Client: The target is a helix-turn-helix protein from Hyphomicrobiales: MVTARQIRAARAWLGWSQQDLADRSKVAKRTIAEFELGNRVPYDRTLRDLKEALEAAGIIFQFDGMSGTGISGPSEQLGRRLIEGTDGN

The starting nanobody, numbered sequentially along its chain, is: QVQLQESGGGLVQAGGSLRLSCAASGTTLRLYGMGWYRQAPGKQREWVAGIFVGGIIKYADFVKGRFTISRDNAKNTVFLQMNSLKPEDTAVYYCNRVNYFTKEADGPWGKGTQVTVSS

Here is the predicted structure of the unmutated complex.
């Protein structure tokens, strides 16, 4: 299962507040806040909703067996985005 | 209710340009990857371009630098600037929310906007 540390790291990678994740995942902000503080572990379905929202945005969650060990975020292609890319950003 | 409205299509000669717009309501575009898709008669709808959370942009290979996707989060609007248009680009163009990895749309479809490129 995804961990509180993984959720916090994923939000930070995307530049999302807890409210942003709540809006994207349809999980109440209070539930996210209590989970990230270590006060409460949500039901598995709720953890899945958080995980799926973050994955749809490009986050990969890393595990060693059942232990969450990190995240990878979306990355820019080498050579097309340097600092001022040619992609029309 | 998520609603997407595409506009800006039309008839243009080969080599020409068009700028498509996608106005969204019922969703906060900033929190989603957004993409353009197109469907020619008798063909399956195909992904064209995506602009993702964090400003990451990806294009289908056939675009070859001719199109530019952008968005204005304050106006909840996504754009597709299409240059160097070819007859093969003739299709109905749609916008939608897009999954980063699969490129699949995850929202309702609008009516689309017709792009017709004459030779």
């Amino acid at each position: 299962m995804v961990t509180a540390r993984q959720i916090r790291a994923a939000r930070a990678w995307l530049g999302w507040s807890q409210q942003d994740l709540a809006d994207r995942s349809k999980v109440a902000k209070r539930t996210i806040a209590e989970f990230e503080l270590g006060n409460r572990v949500p039901y598995d379905r709720t953890l899945r909703d958080l995980k799926e929202a973050l994955e749809a945005a490009g986050i990969i969650f890393q595990f060693d067996g059942m232990s969450g060990t990190g995240i990878s975020g979306p990355s820019e292609q080498l050579g097309r985005r340097l600092i001022e890319g040619t992609d029309g950003n | 209710q998520v609603q997407l409205q595409e506009s800006g299509g039309g008839l243009v000669q080969a080599g020409g340009s068009l700028r498509l717009s996608c106005a969204a309501s019922g969703t906060t575009l900033r929190l989603y990857g957004m993409g353009w898709y197109r469907q020619a008669p008798g063909k399956q709808r195909e992904w064209v371009a995506g602009i993702f959370v964090g400003g990451i942009i990806k294009y289908a290979d056939f675009v070859k630098g001719r199109f530019t996707i952008s968005r204005d989060n304050a106006k909840n609007t996504v754009f597709l600037q299409m240059n160097s248009l070819k007859p093969e680009d003739t299709a109905v163009y749609y916008c939608n929310r897009v999954n980063y990895f699969t490129k699949e749309a995850d929202g309702p479809w609008g009516k689309g906007t017709q792009v017709t490129v004459s030779s």

Consultant: All structures and changes in binding here are computed, not measured.

Client: In the model, does p.Thr28Ile + p.Gly54Leu tighten or loosen the complex?

Consultant: It tightens the modelled complex and becomes the reference. Neither original residue has a steady contact. Now Ile28 in CDR1 rests against target Asp23, while Leu54 in CDR2 reaches target Trp13, Leu14 and Pro74. As the pose shifts, binder Val53 trades target Leu14 for Ala57, and binder Ile56 leaves target Ser75. Burying more nonpolar surface probably helps, though either mutation could be responsible.

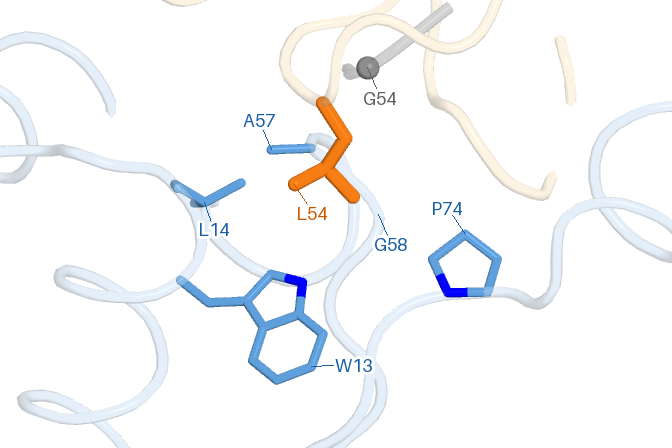
The p.Gly54Leu site with target Trp13, Leu14 and Pro74, showing the old side chain in gray, the new in orange and the target in blue. Only one of the repeated predictions is pictured each time, with dashes for its possible hydrogen bonds; the text goes by what most predictions agree on, which may be fewer bonds.

Client: Could p.Asn99Phe + p.Phe101Leu boost binding?

Consultant: No, predicted binding falls sharply. In CDR3, Asn99 lies against target Ala56, and Phe101 covers target Glu55, Gly58 and Ile60. Neither replacement holds a steady contact, and binder Tyr100 loses its backbone hydrogen bond to Ala56, suggesting the loop is unseated.

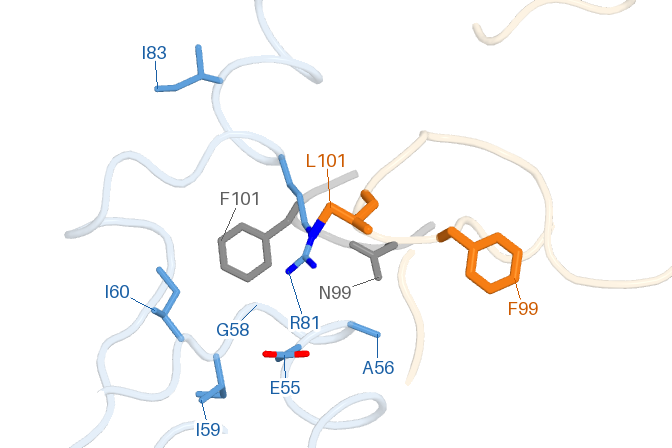
The p.Asn99Phe + p.Phe101Leu sites with target Glu55, Ala56, Gly58 and Ile60.

Client: Can p.Arg30Tyr + p.Phe101Leu be regarded as beneficial?

Consultant: No, it is predicted to be highly detrimental. In CDR1, Tyr30 hydrogen-bonds to target Asp20 but cannot reproduce arginine's salt bridge. Leu101 keeps only target Glu55, losing Gly58 and Ile60. Both the missing charge and the missing ring could matter.

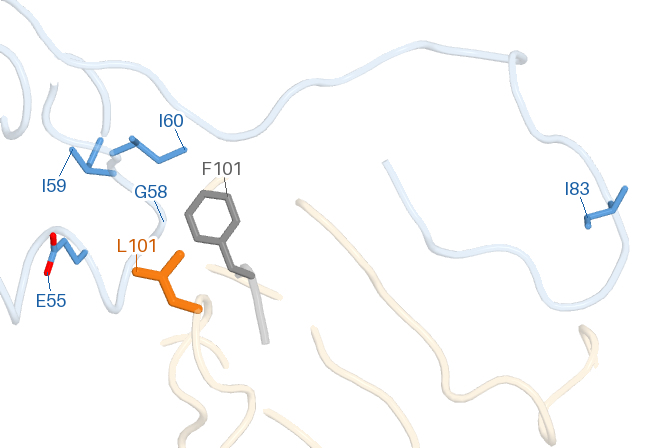
The p.Phe101Leu site with target Glu55, Gly58 and Ile60.

Client: Would you expect p.Phe101Val + p.Thr102Val to destabilise the complex?

Consultant: Yes, I expect it to be destabilised. Val101 also retains only target Glu55, and seems too short to span the phenyl ring's patch. Binder position 102 has no steady contact either way, while the shifted pose separates binder Ile28 from target Asp23.

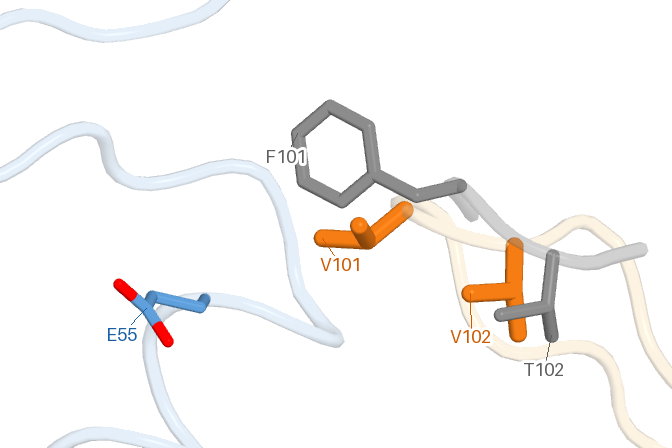
The p.Phe101Val + p.Thr102Val sites with target Glu55, the old binder overlaid on the new pose.

Client: Is p.Leu31Ile + p.Tyr32Ser an upgrade over the reference?

Consultant: No, it's a large predicted downgrade. In the reference, CDR1's Leu31 nestles against target Trp16, Asp20 and Arg24, with a backbone hydrogen bond to Arg24, which binder Tyr32 also touches. The variant cannot be placed reliably, so I can only infer that reshaping leucine and removing the ring undermine this cluster.

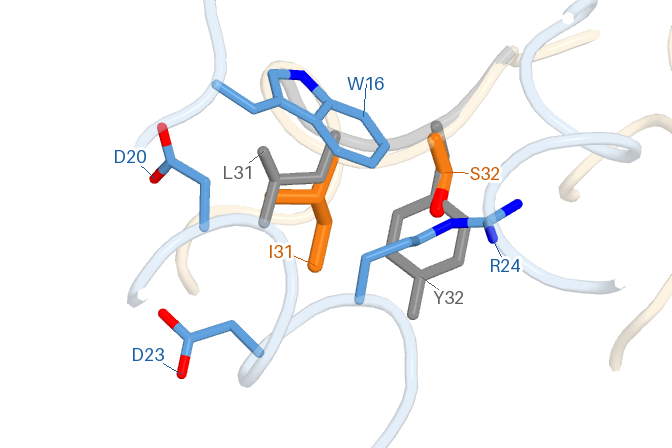
The p.Leu31Ile + p.Tyr32Ser variant overlaid on the reference pose, with target Trp16, Asp20 and Arg24.

Client: Does p.Leu31Ile + p.Thr102Arg tighten or loosen the complex?

Consultant: It loosens the modelled complex. Ile31 keeps leucine's partners and adds target Asp23, but the backbone hydrogen bond to Arg24 disappears, as does binder Ile28's contact with Asp23. Arg102 finds no steady partner. Isoleucine branches next to the backbone, which may disturb the local fit.

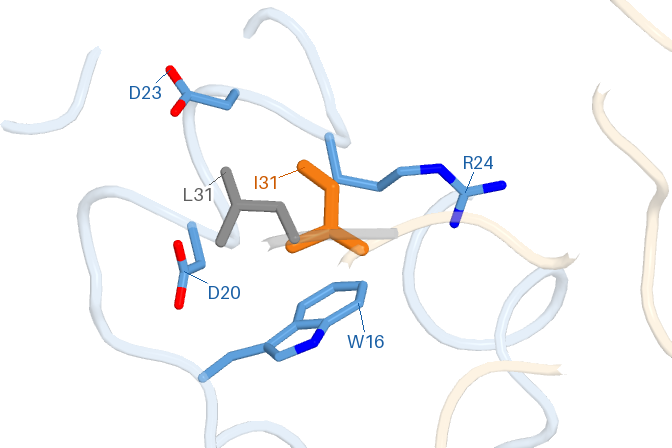
The p.Leu31Ile site with target Trp16, Asp20, Asp23 and Arg24.

Client: Could p.Leu54Tyr + p.Asp106Tyr strengthen binding?

Consultant: No, predicted binding is much weaker, with no dependable pose. Tyrosine may be too bulky for Leu54's place among target Trp13, Leu14 and Pro74. However, CDR3 also loses the charge of Asp106, which grazes target Arg24, so the cause is uncertain.

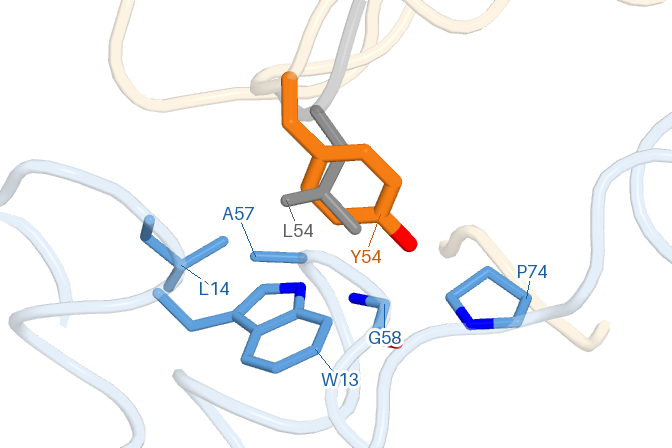
The p.Leu54Tyr site overlaid on the reference pose, with target Trp13, Leu14 and Pro74.

Client: Is p.Lys58Pro + p.Phe101Trp beneficial for engaging the target?

Consultant: No, it is predicted to be detrimental. Trp101 keeps target Gly58 and Ile60, reaches Pro74 and hydrogen-bonds to the Glu55 backbone, while binder Val53 regains target Leu14. In CDR2, Pro58 loses only lysine's glancing contact with target Arg81. These contacts don't explain the decline; proline might strain the binder's backbone.

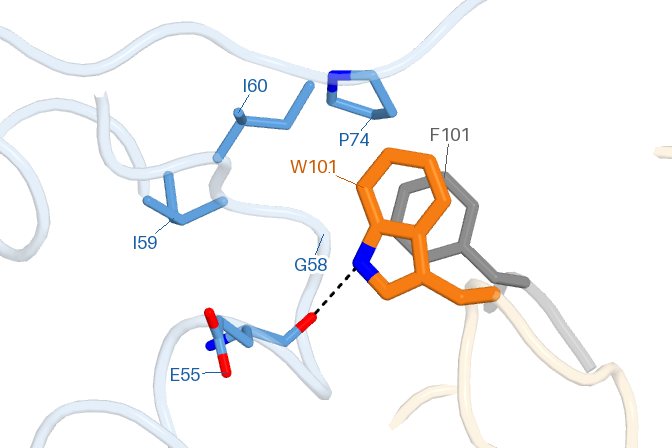
The p.Phe101Trp site with target Glu55, Gly58, Ile60 and Pro74, the old binder overlaid on the new pose.

Client: Would you expect p.Leu29Ile + p.Gly55Asn to destabilise the complex?

Consultant: No, I expect it to be stabilised, and this becomes the reference, on top of Ile28 and Leu54. Neither position, in CDR1 and CDR2 respectively, touches the target steadily before or after. The pose adjusts so that binder Val53 trades target Ala57 for Leu14, and binder Tyr100 picks up Ala57. Any benefit is probably indirect, through loop shape.

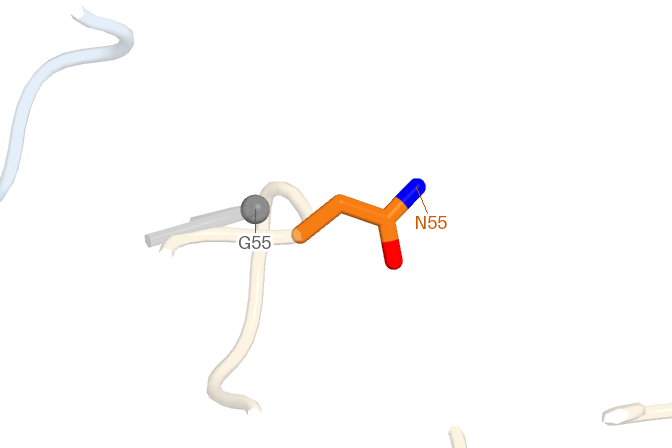
The p.Gly55Asn site, the old binder overlaid on the new pose, with no target residue close enough to draw.

Client: Is p.Leu54Gln + p.Tyr100Arg an upgrade over that reference?

Consultant: No, it's a steep predicted downgrade, and the pose is uncertain. In the reference, Leu54 now leans on target Leu14, while Tyr100 lies across target Ala57, Gly58 and Pro74 and bonds backbone to backbone with Ala56. A polar amide and a charged side chain probably suit these nonpolar surfaces poorly.

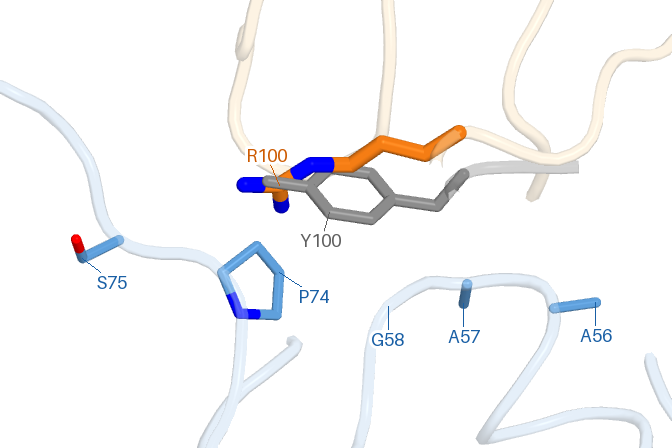
The p.Tyr100Arg site overlaid on the reference pose, with target Ala56, Ala57, Gly58 and Pro74.

Client: Does p.Arg30Tyr + p.Asn99Arg tighten or loosen the complex?

Consultant: It loosens the modelled complex greatly, leaving no trustworthy pose. Tyrosine again removes the charge that pairs with target Asp20, and a long arginine replaces Asn99, which only brushes target Ala56. Both steps with Tyr30 fare badly, but neither tests it alone.

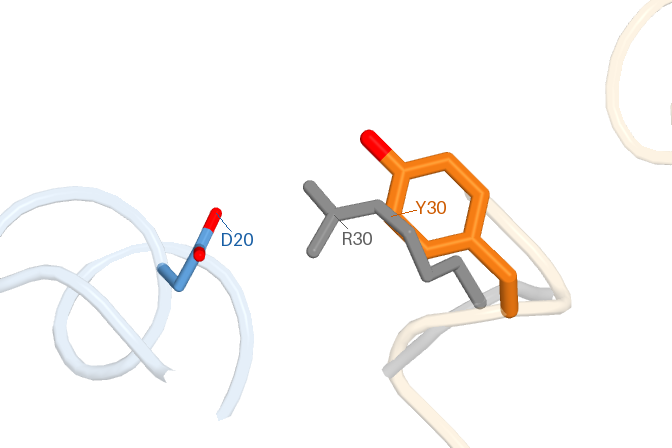
The p.Arg30Tyr site overlaid on the reference pose, with target Asp20.

Client: Could p.Val53Ser + p.Leu54Asn boost binding?

Consultant: No, predicted binding drops sharply. Val53 sits against target Leu14 and Trp16, whereas Ser53 merely skims them and Ala57. Asn54 exchanges leucine's contact with Leu14 for a hydrogen bond to the target's Trp13 backbone. That bond apparently cannot repay the lost hydrophobic packing.

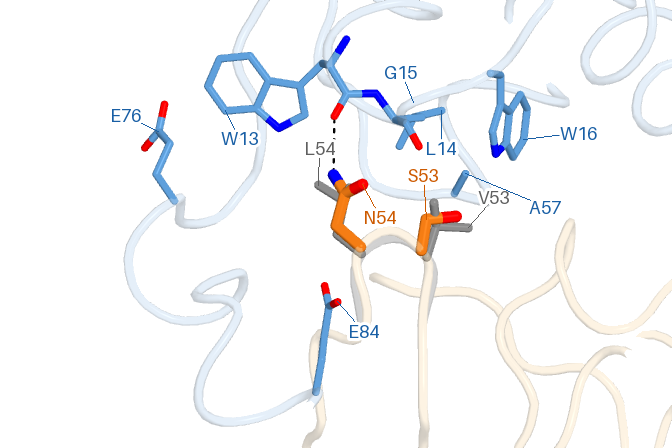
The p.Val53Ser + p.Leu54Asn sites with target Trp13, Leu14, Trp16 and Ala57.

Client: Can p.Leu54Tyr + p.Asn99Leu be regarded as beneficial?

Consultant: No, it is predicted to be very detrimental, without a reliable pose. Leu99 replaces a residue at the fringe of target Ala56, and Tyr54 replaces the leucine against target Leu14. A similar outcome with a different companion mutation adds to my suspicion that tyrosine fits poorly there.

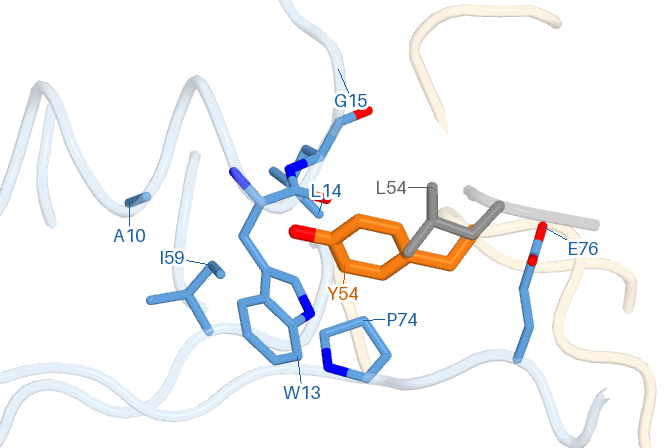
The p.Leu54Tyr site overlaid on the reference pose, with target Trp13, Leu14 and Pro74.

Client: Would you expect p.Ile28Thr + p.Asn55Gly to destabilise the complex?

Consultant: Yes, I expect it to be less stable. Both mutations restore starting residues. Thr28 loses isoleucine's contact with target Asp23; position 55 still has no steady partner, but binder Tyr100 slips off target Ala57. This supports keeping Ile28 and Asn55 together, without showing which matters more.

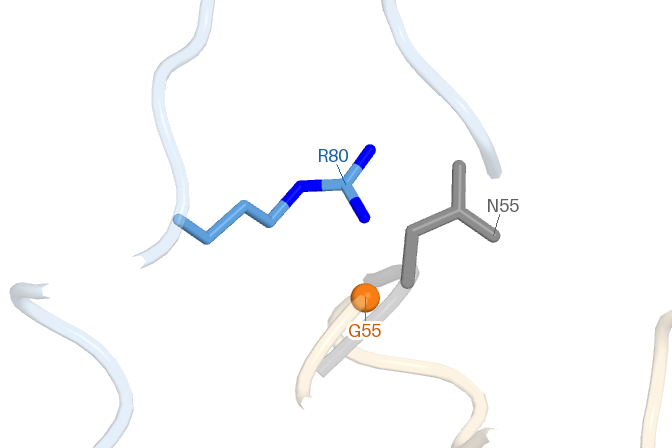
The p.Asn55Gly site with target Arg80.

Client: Is p.Asn99Phe + p.Tyr100Ile an upgrade over the reference?

Consultant: No, it's a major predicted downgrade. Phe99 contacts target Ala56 more fully than asparagine does, but Ile100 loses all of tyrosine's steady contacts, including the backbone hydrogen bond. Binder Phe101 also leaves target Ile60. That bond vanishes in both steps with Phe99, so the missing tyrosine ring may not be the only cause.

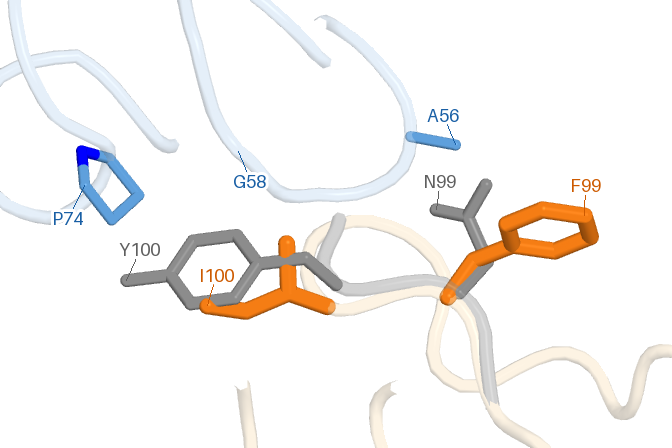
The p.Asn99Phe + p.Tyr100Ile sites with target Ala56, Gly58 and Pro74, the old binder overlaid on the new pose.

Client: Does p.Leu31Tyr + p.Tyr32Trp tighten or loosen the complex?

Consultant: It loosens the modelled complex considerably. Tyr31 retains leucine's contacts with target Trp16, Asp20, Asp23 and Arg24, keeps the backbone bond and adds a hydrogen bond to Asp20. Trp32 still touches Arg24. Binder Ile28 loses Asp23 as the pose moves, but the contacts hardly explain so large a decline; the bigger rings may crowd CDR1.

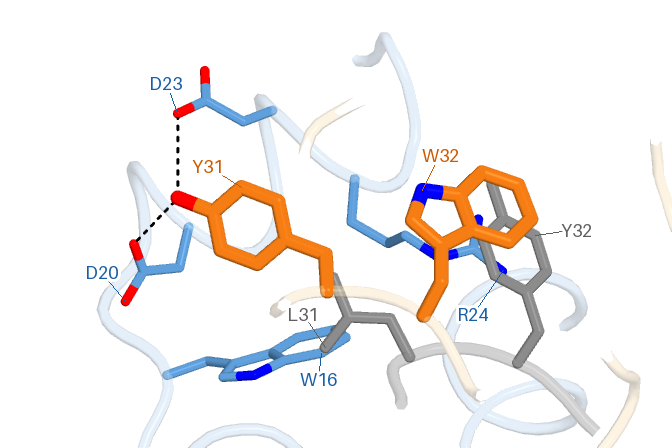
The p.Leu31Tyr + p.Tyr32Trp sites with target Trp16, Asp20, Asp23 and Arg24.

Client: Which design is best overall?

Consultant: The one carrying p.Thr28Ile + p.Leu29Ile + p.Gly54Leu + p.Gly55Asn. It has a confidently modelled interface and far better predicted binding than the start: QVQLQESGGGLVQAGGSLRLSCAASGTIIRLYGMGWYRQAPGKQREWVAGIFVLNIIKYADFVKGRFTISRDNAKNTVFLQMNSLKPEDTAVYYCNRVNYFTKEADGPWGKGTQVTVSS

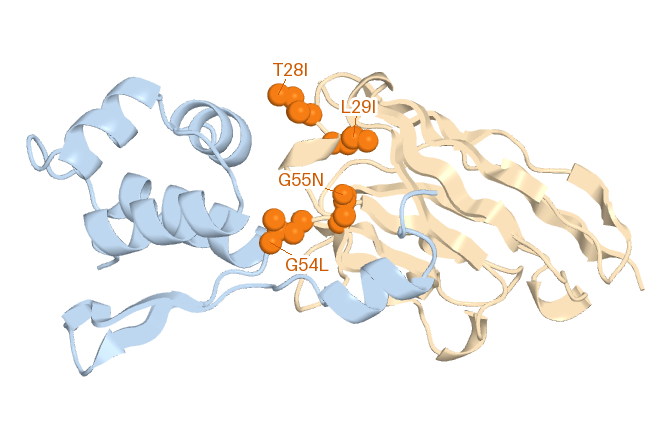
The final complex, with the target pale blue, the binder pale orange and side chains that differ from the start as orange spheres.

Client: What does this target want from a binder?

Consultant: The predictions favor three groups of contacts. In CDR1, they favor positively charged Arg30 opposite target Asp20, Ile28 against Asp23, Leu31 against Trp16 and the Asp20–Arg24 stretch of helix, and Tyr32 beside Arg24. In CDR2, they favor modest aliphatic side chains: Val53 and Leu54 on the target's Leu14 and Trp16 patch, with Ile56 at target Pro74 and Ser75. In CDR3, they favor aromatic Tyr100 and Phe101 over target Ala57 to Ile60 and Pro74. Binder Ile29 and Asn55 may support the fit indirectly.

They favor preserving the backbone hydrogen bonds to target Arg24 and Ala56. They disfavor polar residues at binder positions 53 and 54, tyrosine at 30 or 54, larger rings at 31 and 32, bulky replacements at 99, and nonaromatic residues at 100 or 101. Since every step pairs mutations, these preferences remain inferences, but added hydrogen bonds repeatedly fail to rescue predicted binding.